# Shaping a minibinder for the XisI protein

The target is the XisI protein from Cyanobacteriota: MDSLERYKQIVMDLLNDYANIPIANEIDIHNEVLFDNTHNRYILLSLGWSKGQRIHHIVMHIDIIDGQVWIQANNTDRLIAEELVEIGIPAKDIVLGLQSPEVRPHTGYGDSHASQQHTPLSA

The starting minibinder is: SMERVEPGVYRVIAEDEKVKKALRQVLESEPGVFVAEKGENTYLIIARTNEDMVKGLRKQYRILSKRDDLSEDGKEVKELTKEAIEEVASQ

A model of the two together, with the target as the first chain:
Amino acid sequence: MDSLERYKQIVMDLLNDYANIPIANEIDIHNEVLFDNTHNRYILLSLGWSKGQRIHHIVMHIDIIDGQVWIQANNTDRLIAEELVEIGIPAKDIVLGLQSPEVRPHTGYGDSHASQQHTPLSA
Amino acid sequence: SMERVEPGVYRVIAEDEKVKKALRQVLESEPGVFVAEKGENTYLIIARTNEDMVKGLRKQYRILSKRDDLSEDGKEVKELTKEAIEEVASQ
């Protein structure tokens, strides 16, 4: 399995595992995964109704772009980037896309490959 | 401890691992809120706008408020986070 197919499987497994966690005390709310394997976009949504209010929001949004796993949104209390490292994705292949480009080199995770082409190598 | 060191920057000094975890959760979840580790027990929370700072501080306070196992150090940081929210929101 090449790197891209491995990353896709890791991401889908992570989102599916999270989606299977029951939402306590909310019988009218459920999790739904949306996977686009053509463009490598992976989304977990929470949808439904709670106490007369419409629930519809992104719980997690992960893309795979140029061999890197981009965390575009994480509206959980989970350390998703750390979990991806534990599963076997190198930190350099994880990008905190929810943070600005200026911040990314300082997070301990990767920067985009396009940005890396312009950065001098450290000694 | 927790204190504002300049506009848009708070310093957190904490030994409680639950506080450190909450700071990492803020980094992974709040756009526009950067958390920099400056030492074993020292962190900076950095945001360019008061709106982003309030969001980051509220996230940290919410995470810490869910726990019932904070050390005295962690409880102090939780209460100082609440005070910081009020401080930034008043600006």

All structures and outcomes here come from computation, not from experiment.

## Strand 3 and helix 1

Does the F34Y design lose or gain affinity relative to its parent, the starting binder?

It is predicted to lose affinity. Binder Phe34, on strand 3, rests against target Val103, His106 and Thr107. Tyrosine adds a hydrogen bond to the His106 backbone but gives up Thr107, which binder Leu27 now touches. The new bond may not repay the cost of accommodating a polar hydroxyl.

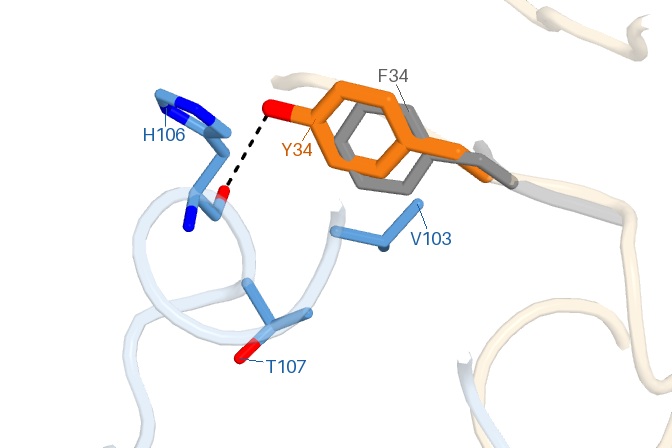
F34Y beside target Val103, His106 and Thr107, with the old side chain gray, the new one orange and target residues blue. Here and below, any dashes link polar atoms that lie close in one sampled model; the text follows the consensus of the predictions, so the two can differ.

Is binding preserved, improved or reduced following S29Y?

Sharply reduced, the prediction says. Binder Ser29, on helix 1, only grazes target Asn74, Thr76 and Leu98. With tyrosine, the binder cannot be placed reliably, perhaps because the ring needs more room than this site offers.

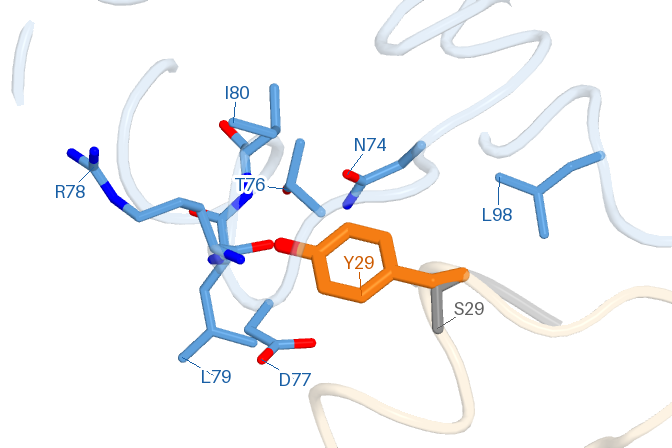
S29Y overlaid on the parent's pose, near target Asn74, Thr76 and Leu98.

Is binding lost with E28G?

Yes, predicted binding declines. Binder Glu28, on helix 1, lies against target Leu79 and Ala81 and hydrogen-bonds to the backbone of Ile80, Ala81 and Glu82. Glycine merely brushes target Asn74 and Leu98, so the missing side-chain contacts probably explain the decline.

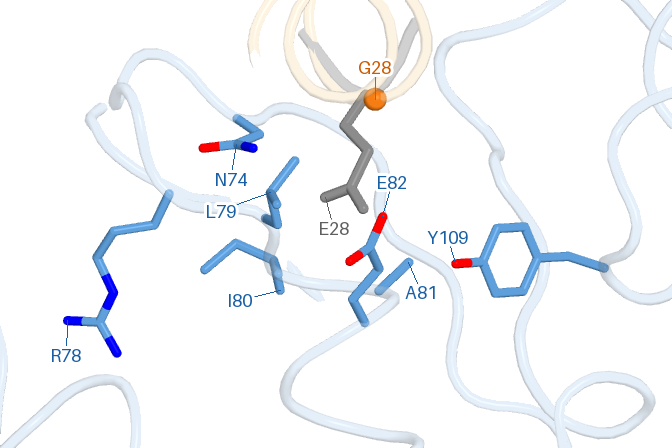
E28G with target Asn74 and Leu79 through Glu82.

Does E28Q raise or lower affinity relative to the parent?

It raises predicted affinity, and this design becomes the parent. Glutamine keeps the contacts with target Leu79 and Ala81 and the bonds to the Ile80 and Ala81 backbone. Where glutamate put a negative charge beside target Glu82, the neutral amide hydrogen-bonds to that residue, and relief of this repulsion likely helps. Target Asn74 also gains a bond from the binder's Gln28 backbone and closer contact with its Ser29.

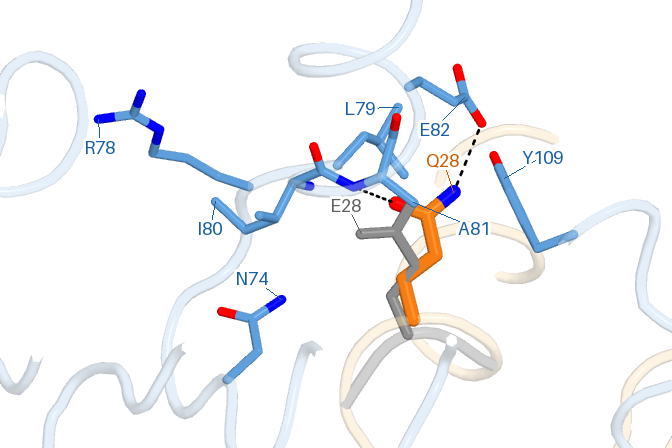
E28Q with target Asn74 and Leu79 through Glu82.

## Across the binder's helices

Does A89K preserve, improve or reduce binding?

It reduces modelled binding. Neither alanine nor lysine at this position on binder helix 3 makes lasting contact with the target, so the contacts do not explain the result.

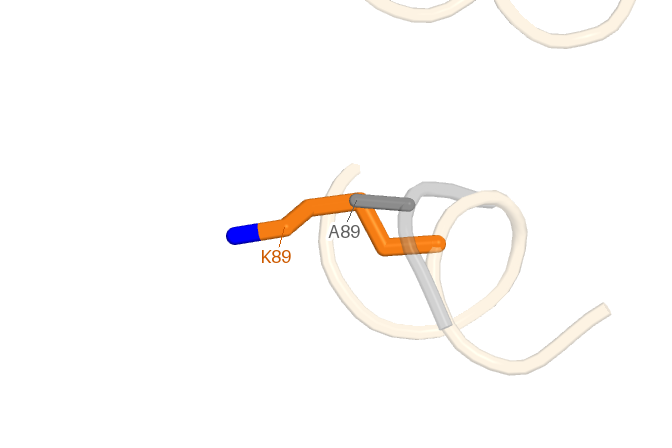
A89K, with no target residue close enough to draw.

Does binding suffer with K66R?

No, it is predicted to stay about the same, and the parent keeps lysine. On binder helix 2, both Lys66 and Arg66 form a salt bridge with target Asp77, suggesting that either positive side chain serves.

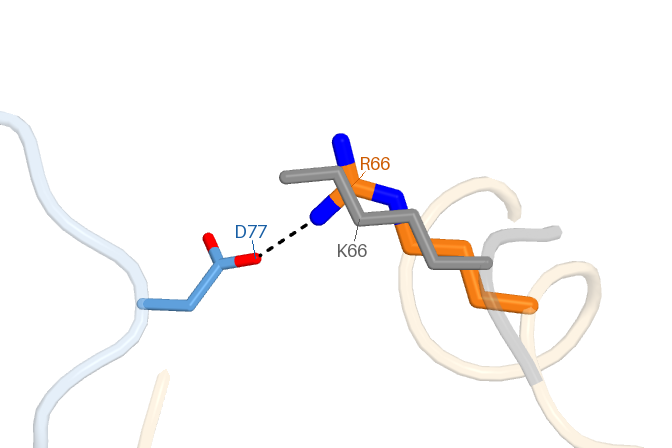
K66R beside target Asp77.

Is affinity gained or lost in the Q28I design?

A large loss is predicted. Binder Gln28 hydrogen-bonds to target Ile80, Ala81 and Glu82, whereas the isoleucine design has no dependable bound arrangement. Like glycine, isoleucine cannot form side-chain hydrogen bonds, and its branched shape may also fit poorly.

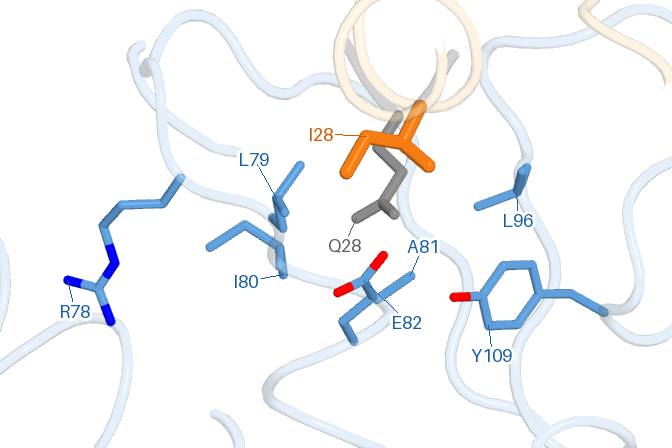
Q28I with target Leu79, Ile80, Ala81 and Glu82.

Following K66Y, is binding preserved, improved or reduced?

Greatly reduced, as computed. Binder Lys66 pairs with target Asp77, but the tyrosine design yields no trustworthy placement. Since arginine is tolerated, losing the positive charge is a plausible cause.

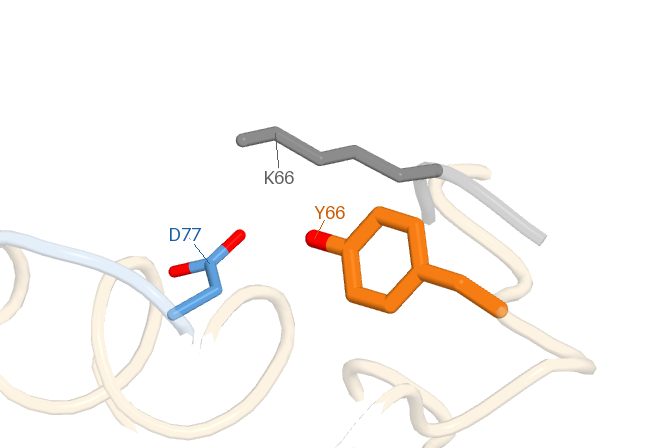
K66Y overlaid on the parent's pose, beside target Asp77.

Is binding lost with I63L?

No, predicted binding improves, and this design becomes the parent, carrying E28Q with it. Binder Ile63, on helix 2, hardly reaches target Asp77, while leucine settles against it. Moving the branch point farther from the backbone probably gives a closer fit, and leucine also tends to suit helices better.

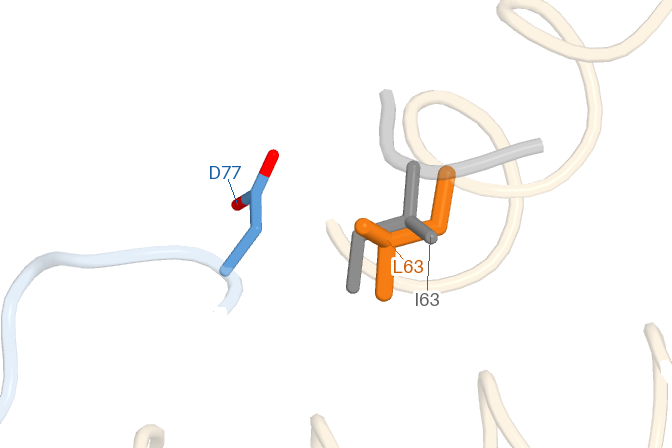
I63L beside target Asp77.

## Helix 1, its adjoining loop and helix 3

Does the E30P design lose or gain affinity relative to the parent?

It loses a great deal of predicted affinity. Binder Glu30, in the loop after helix 1, hydrogen-bonds through its backbone to target Gln99. Proline keeps that bond, and binder Ser29 even gains one to the backbone of target Asn74. These contacts leave the loss unexplained.

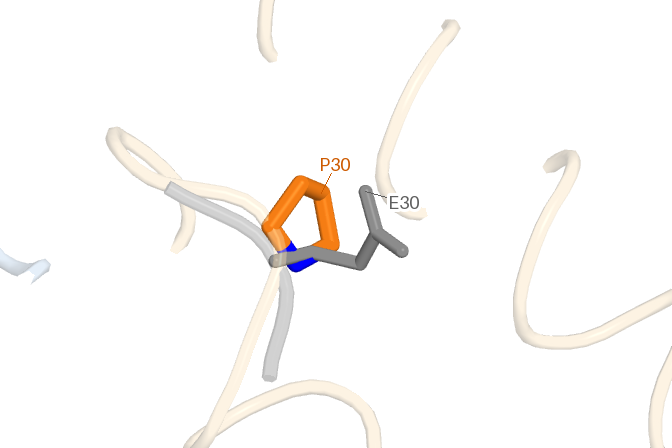
E30P, with no target residue within drawing range.

Is binding maintained, strengthened or weakened by L27I?

It is expected to be much weaker. Binder Leu27, on helix 1, nestles against target Leu96 and bonds through its backbone to target Gln99. Isoleucine retains the bond but loses the hydrophobic contact, suggesting that leucine's shape matters for reaching Leu96.

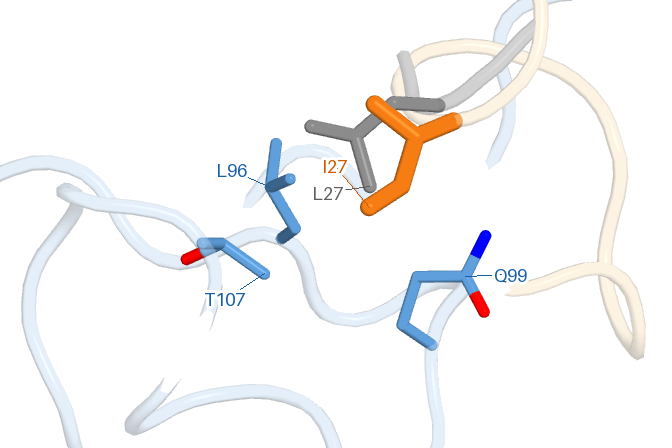
L27I with target Leu96, Gln99 and Thr107.

Does D73E cost any binding?

No, modelled binding is roughly preserved, and the mutation is not carried forward. Both side chains are acidic, and neither steadily engages the target from this spot on binder helix 3.

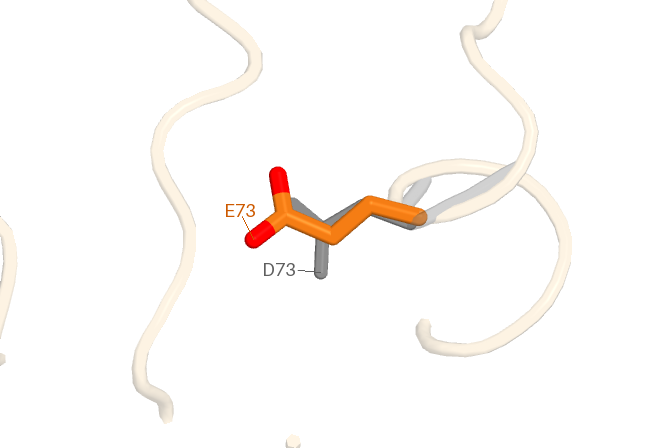
D73E, with no target residue near enough to show.

Does affinity rise or fall with E30G?

Predicted affinity falls steeply. Binder Gly30 keeps glutamate's backbone bond to target Gln99, so the contacts again give no explanation. With both flexible glycine and rigid proline faring badly, glutamate may help through its charge or by supporting the loop's shape.

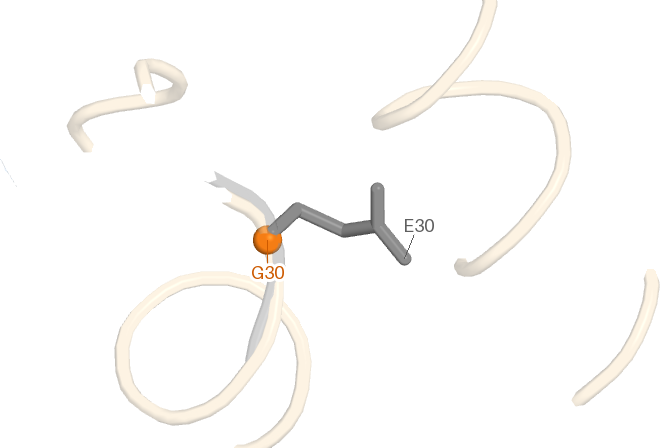
E30G, with no target residue close enough to draw.

Is binding preserved, improved or reduced following E30R?

Heavily reduced, in the prediction. The arginine design has no reliable position on the target, so the fate of the bond to target Gln99 is unknown. This charge reversal fits the idea that the binder's loop benefits from glutamate itself.

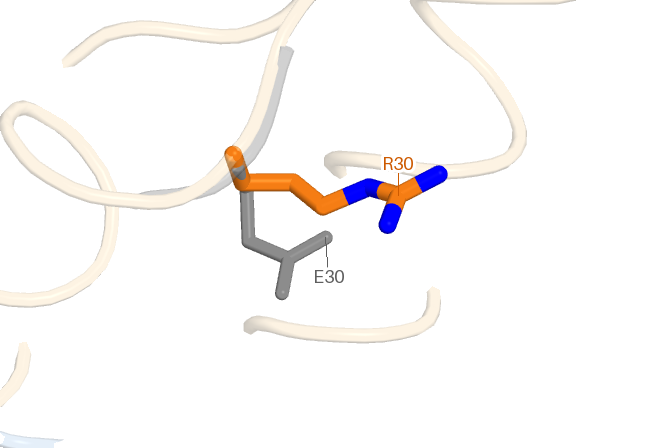
E30R, with no target residue within drawing range.

Is binding lost with V26Q?

Yes, computed binding declines. On binder helix 1, valine and glutamine both just skim target Gln99, and binder Leu27 gains a contact with target Thr107. Neither observation accounts for the decline.

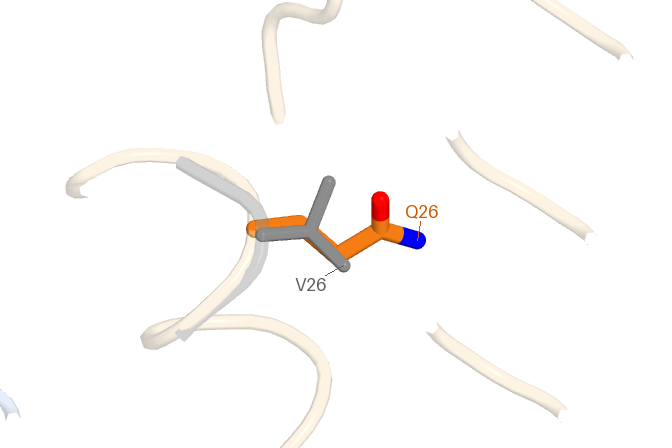
V26Q, with no target residue near enough to show.

Does the S29N design gain or lose affinity against the parent?

It is predicted to lose substantially. Like binder Ser29, asparagine sits against target Asn74, and it adds hydrogen bonds to that residue and to the backbone of target Thr76 and Arg78. However, binder Gln25 no longer packs against target Asp77, binder Leu27 leaves target Leu96, and binder Gln28 loses its backbone bond to Asn74. As with tyrosine, a larger side chain may unseat the helix.

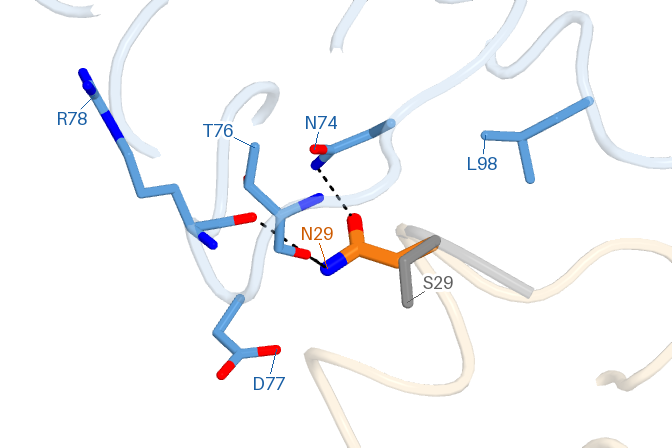
S29N with target Asn74, Thr76, Asp77 and Arg78.

## The whole interface

The best design combines E28Q and I63L. It has a confidently modelled interface and is predicted to bind far better than the start.

Its sequence is: SMERVEPGVYRVIAEDEKVKKALRQVLQSEPGVFVAEKGENTYLIIARTNEDMVKGLRKQYRLLSKRDDLSEDGKEVKELTKEAIEEVASQ

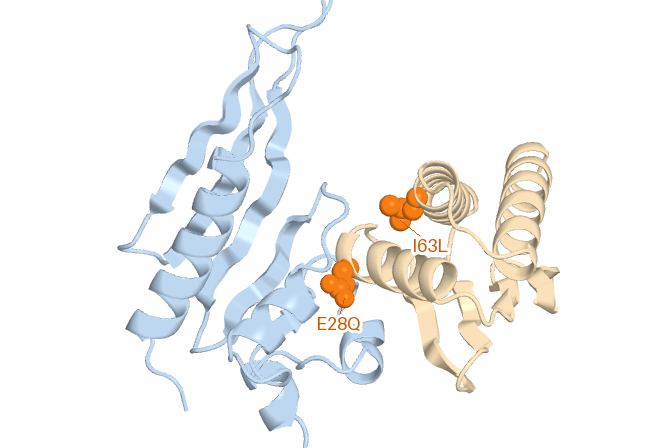
The final complex, with the target pale blue, the binder pale orange and the E28Q and I63L side chains as orange spheres.

The predictions favor a binder whose helix 1 lies across target Leu79, touching it with Lys21, Arg24, Gln25 and Gln28, while Arg24 forms a salt bridge with target Glu82. Binder position 28 does best with a neutral amide that bonds to the target backbone without repelling Glu82. On either side, the predictions prefer leucine at 27, reaching target Leu96, and a small serine at 29.

Beyond that helix, the backbones of binder Glu30, Gly32 and Val33 hold target Gln99, with glutamate the favored residue at 30. Binder Phe34 covers target Val103, His106 and Thr107. On helix 2, the favored arrangement surrounds target Asp77 with positive charges from Lys59, Arg62 and lysine or arginine at 66, plus packing from Leu63.

The predictions argue against enlarging binder Ser29, removing the polar side chain at 28, or putting proline, glycine or arginine at 30. They also disfavor isoleucine at 27, tyrosine at 34 or 66, glutamine at 26 and lysine at 89. Extra hydrogen bonds do not appear worth having when they displace existing packing.